Client: Here is the target, a response regulatory domain-containing protein from Intrasporangiaceae: MTALRSDPTPQGPDVVRVLVVDDVHILRIGLASLFSLEGDLELCGAAESGEQAVEVARRTHPDVVLMDIRMPGIGGVEATRRILQDLPTTQVVVLTGEPSVQGRRAALEAGAAAYIVKDAVPSTVLDAVRGVGRGRQPGIPR

And the starting antibody Fv: VH: DVQLQESGPGLVKPSQSLSLTCSVTGYSKKSIVLVNWIRQFPGNKLEWMGYIFLDGNTSYNPSLKNRVSITRDTSKNQFFLKLNSVTAEDTARYYCTRVKLFFMYWGQGTLVTVSA VL: DIVMTQSQKFMSTSVGDRVSITCKASQNIDKFVAWYQQKPGQSPKLLIYSASARHTGVPDRFTGSGSGTDFTLTINNMKSEDLADYFCQQQYYTPATFGAGTKLELK

A model of the two together, with the target as the first chain:
């Protein structure tokens, strides 16, 4: 990452609104607390299934959805597809505990902006959400 | 760095409400987003009572159903537990906890005895 | 609710022993179990999370294992400061339920 000296003049509070989606209790609340520690990020919702994620996204209109892939029901890939159909300005960052070539491909084909392993350090997750939420890709998707 | 301290009356009469406060100190961050309330009965059993998010959303243990409410005052970094219609079976040490990433951090706990 | 069963409420042990405490979940919870140590007059202290990951500062004589429904906390070379109550907690489903605890005692 290269710091740019010529960044535009910051406007007032410019907060990226984040929806966290994970069916595992501790991961959902832990990730939620991570974003809420940051002044430039706002937790706007949490969901425990793909179906709920679609519903909450419609209500809250998040800038970024942090989406788990493996969930009962429709799952994260299908939820990503539906959210982006409904909310084309929303971005999705997939967070997975079991990365695979096939999983990465499916997530990107559904429209996800990034694919991150859950064992990544917190700063990697925060940077991805920030980059995606402000219209920048956090890395080169495949 | 961040410390949680529970406070409230140590003795409550049956059929009344128990009210406790969780005060957060150590840093002047707005960032305590989620607080749990957990109680420990005589005999050491632990029971999760519920949590509250920064946005005000709550989740409660179904076993406590309509008796429990959790609220907050974000301007003071305080979180509140109210348990209605208490009986002697609600005698326990009450803890507030916070989650940081994937770890739960506990306050010191405050003992509440429900006795006539 | 998910029931977490610690079948032994008390375990007698000696300094230097290898001690294994078990916990069974009523449903598959993958690896999402935590183990806590609680000494008299203290709040519970996290030892193990995600079934086998040791929390910072926990001695390596504490190990966790298992997945699915069967989980074990093992203390190798037990020391007198390890005499405490030990609890498992499932962290997959809400409410995040606890086992009833296992108390280690000296023989």
């Amino acid at each position: 990452m290269t710091a740019l000296r010529s960044d535009p003049t910051p406007q007032g509070p410019d907060v990226v609104r984040v929806l966290v989606v994970d069916d595992v209790h501790i991961l959902r609340i832990g990730l939620a607390s991570l974003f809420s520690l940051e002044g430039d990020l706002e937790l706007c919702g949490a969901a425990e299934s793909g179906e709920q994620a679609v519903e909450v996204a419609r209500r809250t209109h998040p800038d970024v959805v942090l989406m788990d892939i493996r969930m009962p029901g429709i799952g994260g890939v299908e939820a990503t597809r539906r959210i982006l159909q409904d909310l084309p300005t929303t971005q999705v960052v997939v967070l997975t505990g079991e990365p695979s070539v096939q999983g990465r491909r499916a997530a990107l084909e559904a429209g996800a902006a990034a694919y991150i392993v859950k064992d990544a350090v917190p700063s990697t997750v925060l940077d991805a959400v920030r980059g995606v939420g402000r219209g920048r890709q956090p890395g080169i998707p495949r | 760095d961040v410390q949680l301290q529970e406070s409230g009356p140590g003795l409550v009469k049956p059929s009344q409400s128990l009210s406790l406060t969780c005060s957060v100190t150590g840093y002047s961050k707005k960032s305590i987003v989620l607080v749990n309330w957990i109680r420990q009965f005589p005999g050491n059993k632990l029971e999760w009572m519920g949590y509250i998010f920064l946005d005000g959303n709550t989740s409660y243990n179904p076993s406590l159903k309509n008796r429990v409410s959790i609220t907050r005052d974000t301007s003071k970094n305080q979180f509140f537990l109210k348990l209605n219609s208490v009986t002697a079976e609600d005698t326990a040490r009450y803890y507030c906890t916070r989650v940081k990433l994937f770890f739960m951090y506990w306050g010191q706990g405050t003992l509440v005895t429900v006795s006539a | 609710d998910i029931v977490m069963t610690q079948s032994q409420k008390f375990m007698s042990t000696s300094v230097g022993d290898r001690v294994s405490i078990t916990c069974k979940a009523s449903q598959n919870i993958d690896k999402f179990v935590a183990w806590y140590q609680q000494k008299p007059g203290q709040s519970p202290k996290l030892l193990i999370y995600s079934a086998s990951a040791r929390h910072t500062g926990v001695p390596d004589r504490f190990t966790g294992s298992g997945s699915g429904t069967d989980f074990t906390l093992t203390i190798n070379n037990m020391k007198s400061e390890d005499l405490a109550d030990y609890f498992c907690q499932q962290q997959y489903y809400t409410p995040a339920t606890f086992g009833a605890g296992t108390k280690l005692e000296l023989k």

How does it sit?

Consultant: All structures and outcomes here are computational predictions, not assay results. Numbering runs sequentially along each chain. The Fv covers a largely hydrophobic target helix and neighbouring residues. Light-chain CDR3 hydrogen-bonds to target Asp23, His25, Ile26 and Arg28. Heavy-chain Leu34, Phe53 and Val99 surround target Ile29, while heavy-chain Leu101 reaches target Leu34.

Client: What does heavy-chain V99T + light-chain Y92I do?

Consultant: It ranks higher and becomes the parent. Heavy-chain Thr99 still touches target Ile29. Light-chain Ile92 loses tyrosine's hydrogen bond to target Asp23 but keeps the Val24 contact and the backbone bond to His25. The pose shifts, adding heavy-chain contacts with target Ile26, Ser33 and Leu43, which may outweigh the lost bonding.

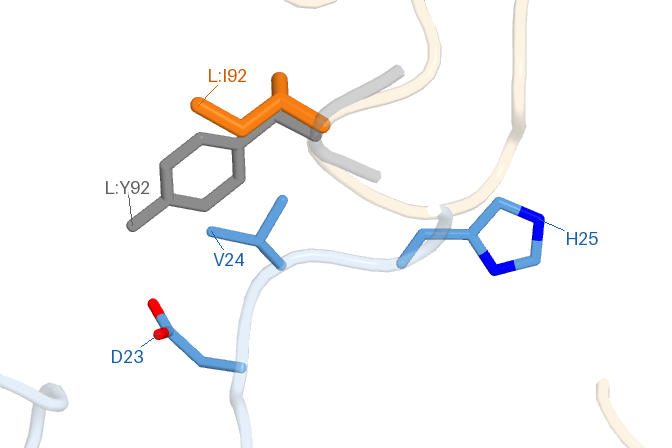
Light-chain Y92I beside target Asp23, Val24 and His25, with the old side chain gray, the new orange and the target blue. Dashes in these pictures mark polar contacts in a single prediction; the discussion ignores those that don't recur across predictions.

Client: And heavy-chain V33Q + Y51F?

Consultant: This variant ranks far lower, with no reliable pose. In the parent, heavy-chain Val33 rests on target Ala32 and Ser33, and heavy-chain Tyr51 on target His25. A longer, polar glutamine may fit poorly against the helix, or the tyrosine hydroxyl may matter.

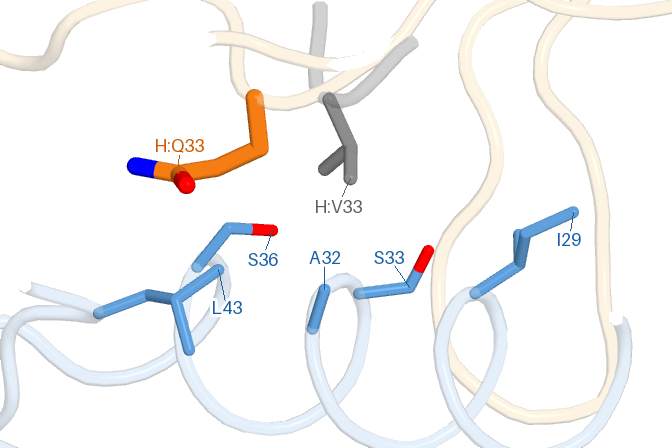
Heavy-chain V33Q near target Ile29, Ala32 and Ser33.

Client: What about heavy-chain V33F + L34I + L54Y?

Consultant: That is predicted to be severely damaging, and the model cannot place the antibody confidently. The original residues touch target Ala32 and Ser33, Ile29, and Leu4 and Leu43, respectively. Two added aromatic rings could crowd this surface.

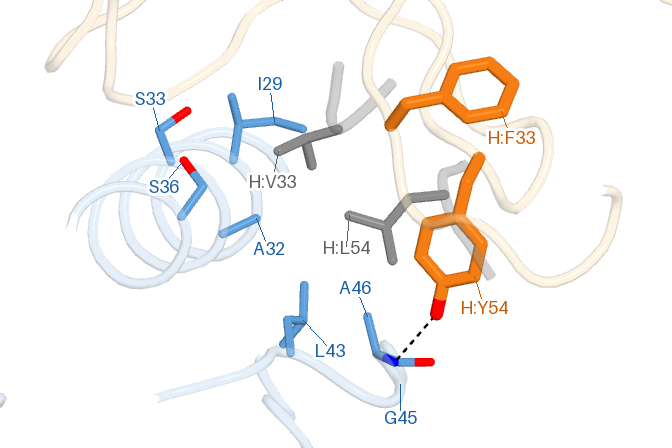
Heavy-chain V33F + L54Y near target Ala32, Ser33 and Leu43.

Client: Heavy-chain K29I + V33P + T99V?

Consultant: It ranks lower. Heavy-chain position 29 makes no steady contact either way, and Val99 touches target Ile29 as threonine does. Heavy-chain Pro33 keeps target Ser33 but loses Ala32, and heavy-chain Lys30 loses a backbone bond to target Ser36. Proline may be distorting the loop.

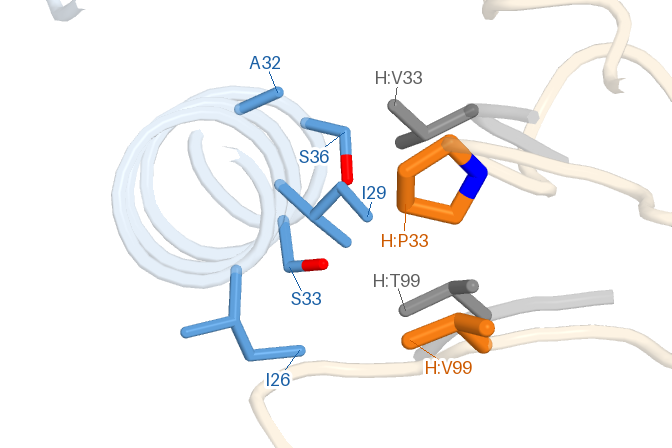
Heavy-chain V33P + T99V near target Ile29, Ala32 and Ser33.

Client: How does heavy-chain Y51L + light-chain Q91G fare?

Consultant: It ranks much lower, leaving the pose uncertain. The mutations remove a ring from target His25 and a side chain from target Ile26. Glycine's flexibility might also loosen the backbone bond that light-chain Gln91 makes to that isoleucine.

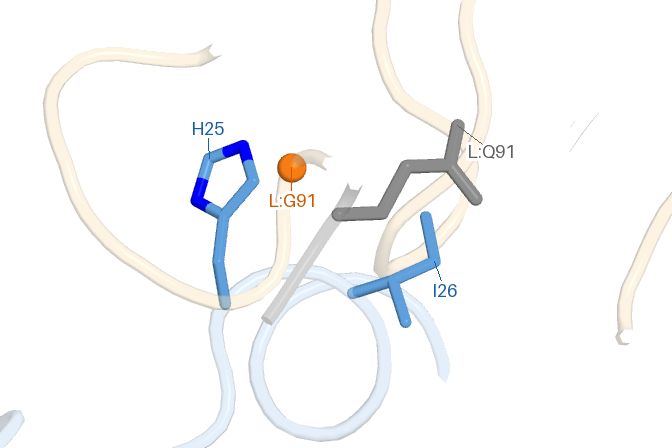
Light-chain Q91G laid onto the parent's pose, by target His25 and Ile26.

Client: Heavy-chain L101F + light-chain A96V?

Consultant: The pair is predicted to be beneficial and is carried forward. Heavy-chain Phe101 keeps leucine's contacts with target Ser33 and Leu34, including the backbone bond to Ser33, and extends to Leu37. Light-chain Val96 sits against target His25, which alanine only grazes. Both plausibly fill spare room. Heavy-chain Asp55 also gains a hydrogen bond to the target's Ala46 backbone.

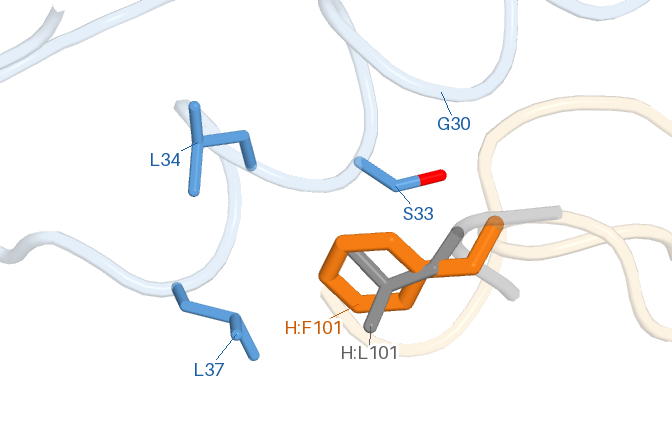
Heavy-chain L101F with target Ser33, Leu34 and Leu37.

Client: What of heavy-chain N57Q + light-chain I92Q?

Consultant: The predicted effect is neutral, so the parent stays. The longer heavy-chain Gln57 hydrogen-bonds to target Gln52 and the Ala46 backbone, while light-chain Gln92 keeps isoleucine's contacts. The new bonds may merely replace bonds to water.

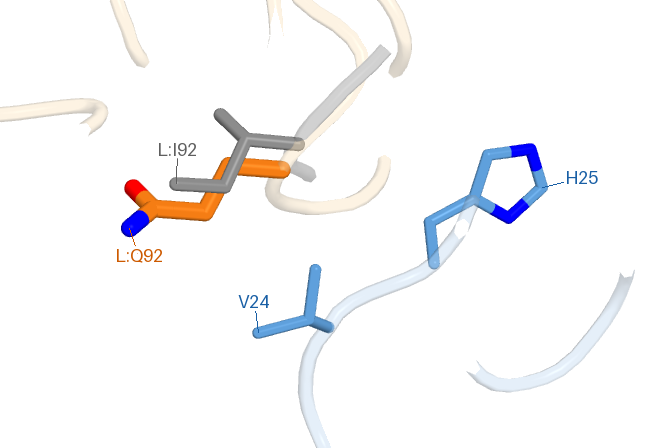
Light-chain I92Q beside target Val24 and His25.

Client: Heavy-chain T99N + F102V + light-chain T94Q?

Consultant: These are predicted to be strongly deleterious, and no dependable pose emerges. The parent's residues touch target Ile29, Ile26 and His25, respectively. Shrinking the phenylalanine could leave a cavity, but three contacts change at once.

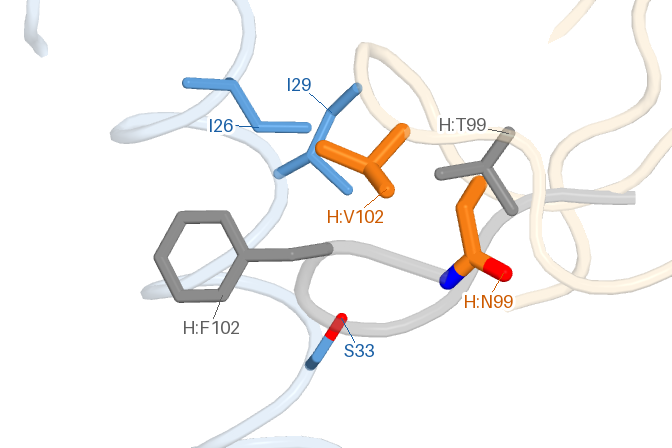
Heavy-chain F102V + T99N laid onto the parent's pose, near target Ile26 and Ile29.

Client: And heavy-chain F102G + light-chain Y93D?

Consultant: The variant ranks far below the parent, without a trustworthy pose. Glycine removes the ring lying on target Ile26. Light-chain Tyr93 rests against target Asp23, so aspartate there would probably bring like charges together.

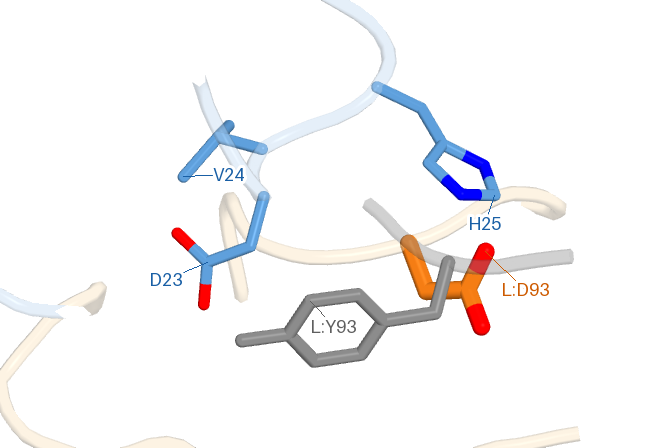
Light-chain Y93D near target Asp23, Val24 and His25.

Client: How about heavy-chain K100R + M104T + light-chain F32Y?

Consultant: This ranks higher, giving a new parent. Heavy-chain Arg100 keeps target Leu37 but drops Ser33, and position 104 has no steady contact before or after. Light-chain Tyr32 covers target Val24, Ile26 and Leu27, just as phenylalanine does. Those contacts don't explain the gain, though heavy-chain Phe102 now reaches target Leu27 and heavy-chain Lys30 touches target Ser36.

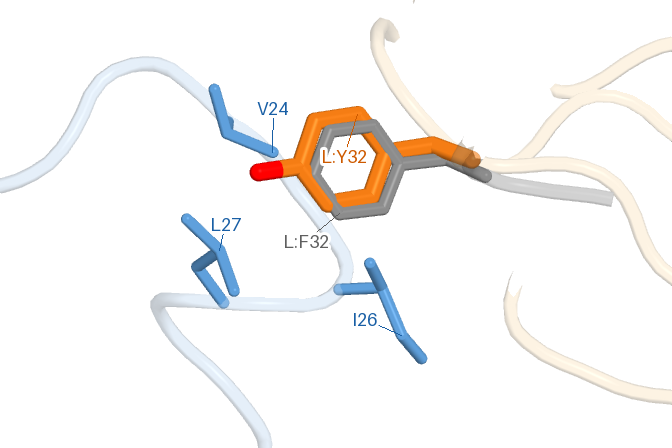
Light-chain F32Y against target Val24, Ile26 and Leu27.

Client: Heavy-chain Y51Q + F53V?

Consultant: That is predicted to be deleterious. Heavy-chain Gln51 only brushes target His25. Heavy-chain Phe53 spans target Ile29, Ala32, Leu43 and Ala46, whereas valine scarcely reaches Ile29. Lost packing from the two rings is the likely cost.

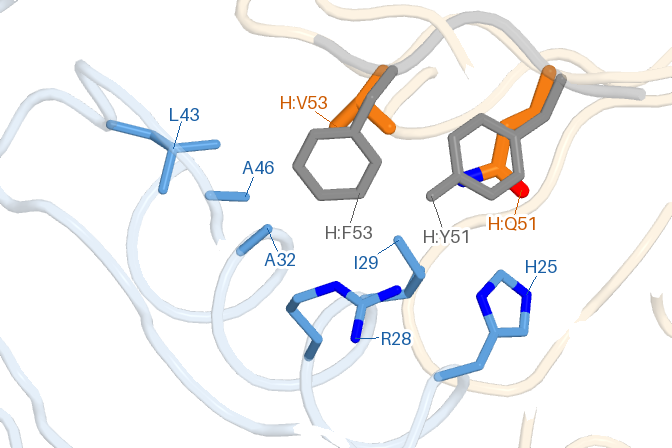
Heavy-chain F53V + Y51Q near target His25, Ile29, Ala32, Leu43 and Ala46.

Client: What happens with heavy-chain L34F + F101L?

Consultant: It ranks far lower. Heavy-chain Phe34 meets target His25 instead of Ile29, and heavy-chain Leu101 only skims target Ser33 and Leu37, losing the backbone bond. Leucine makes that bond in an earlier parent, so the bulky Phe34 may be displacing the helix.

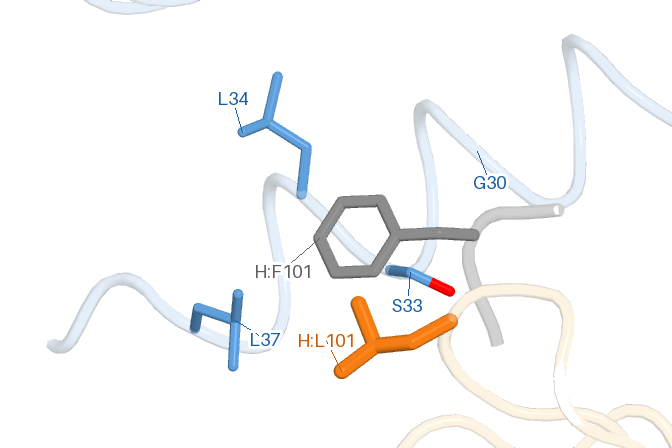
Heavy-chain F101L with target Ser33, Leu34 and Leu37.

Client: Heavy-chain F53P + light-chain Y32G + V96D?

Consultant: The prediction is heavily damaging, with no settled pose. The variant strips one ring from the target's Ile29 and Leu43 patch and another from Val24, Ile26 and Leu27. It also puts a charge where valine meets target His25. Any of these could be costly.

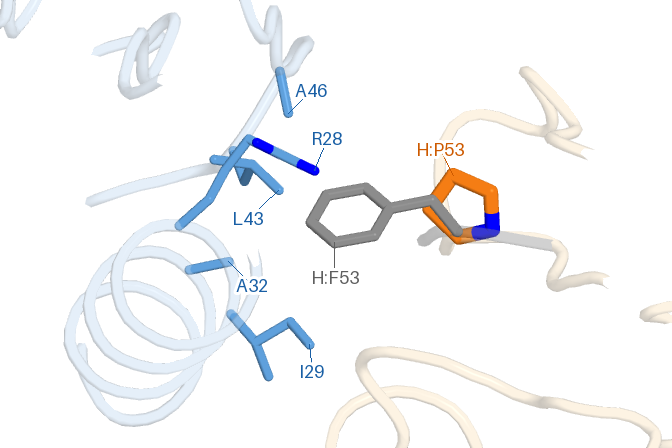
Heavy-chain F53P laid onto the parent's pose, near target Ile29, Ala32, Leu43 and Ala46.

Client: And heavy-chain S31K + L34A + S59K + R100D?

Consultant: The set is predicted to be advantageous and becomes the parent. On the heavy chain, Lys59 forms a salt bridge with target Glu48, where serine has no steady contact, and Lys31 just grazes target Ser36. Ala34 still touches target Ile29, now joined by heavy-chain Tyr51. Asp100 gives up target Leu37, which heavy-chain Lys30 picks up. The charge pair and reduced crowding are plausible reasons, though neither is isolated.

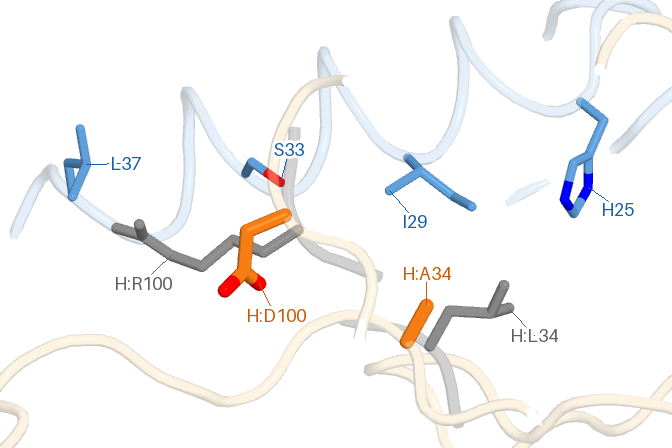
Heavy-chain R100D + L34A near target Ile29, Ser33 and Leu37.

Client: Heavy-chain N57D + light-chain A53N?

Consultant: Both together are predicted to be tolerated, with no gain, and the parent stands. Neither position steadily touches the target before or after, which probably explains it.

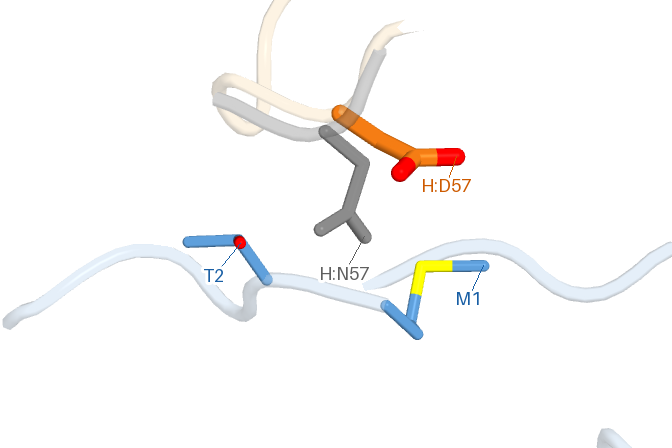
Heavy-chain N57D with target Met1 and Thr2.

Client: What about light-chain Y32F + I92Y?

Consultant: It ranks about level and is not kept. Both positions regain their starting residues with unchanged contacts, though heavy-chain Tyr51 loses target Ile29. This suggests that the earlier gains owe more to the accompanying heavy-chain mutations.

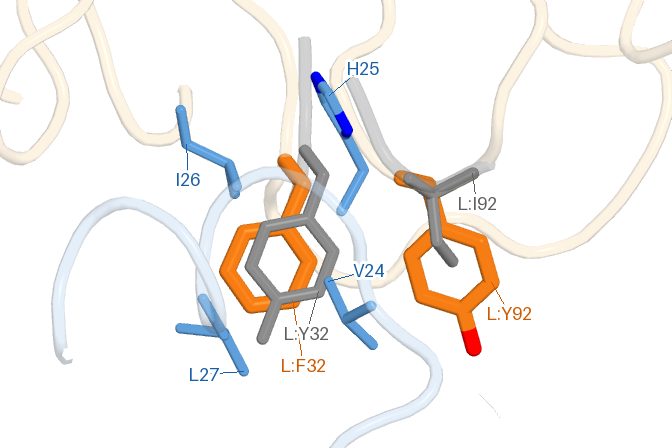
Light-chain Y32F + I92Y beside target Val24, His25, Ile26 and Leu27.

Client: Which design is best overall?

Consultant: The one combining heavy-chain S31K + L34A + S59K + V99T + R100D + L101F + M104T with light-chain F32Y + Y92I + A96V. It ranks far higher than the start, with a confidently predicted interface: VH: DVQLQESGPGLVKPSQSLSLTCSVTGYSKKKIVAVNWIRQFPGNKLEWMGYIFLDGNTKYNPSLKNRVSITRDTSKNQFFLKLNSVTAEDTARYYCTRTDFFFTYWGQGTLVTVSA VL: DIVMTQSQKFMSTSVGDRVSITCKASQNIDKYVAWYQQKPGQSPKLLIYSASARHTGVPDRFTGSGSGTDFTLTINNMKSEDLADYFCQQQIYTPVTFGAGTKLELK

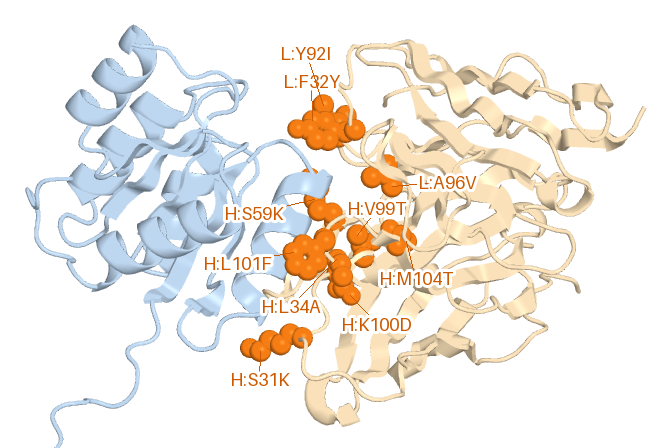
The final complex, with the target pale blue, the binder pale orange and side chains that differ from the start as orange spheres.

Client: So what does this target want?

Consultant: The predictions favor aromatic cover along its helix: light-chain Tyr32 or Phe32 and heavy-chain Phe102 over target Ile26 and Leu27, heavy-chain Tyr51 on target His25, heavy-chain Phe53 between target Ile29 and Leu43, and heavy-chain Phe101 on target Leu34 and Leu37. Between the rings, they favor compact heavy-chain Val33, Ala34 and Thr99 around target Ile29, and light-chain Val96 against target His25.

Light-chain Gln91 and position 92 supply backbone bonds, with 92 accepting varied side chains. At the edges, light-chain Tyr93 pairs with target Asp23, heavy-chain Asp55 with the target's Ala46 backbone, and heavy-chain Lys59 with target Glu48.

Since mutations come in groups, individual roles remain inferences, but the predictions argue against shrinking the rings, adding bulk at heavy-chain 33 or 34, putting glycine or proline at contact positions, and placing aspartate at light-chain 93 or 96.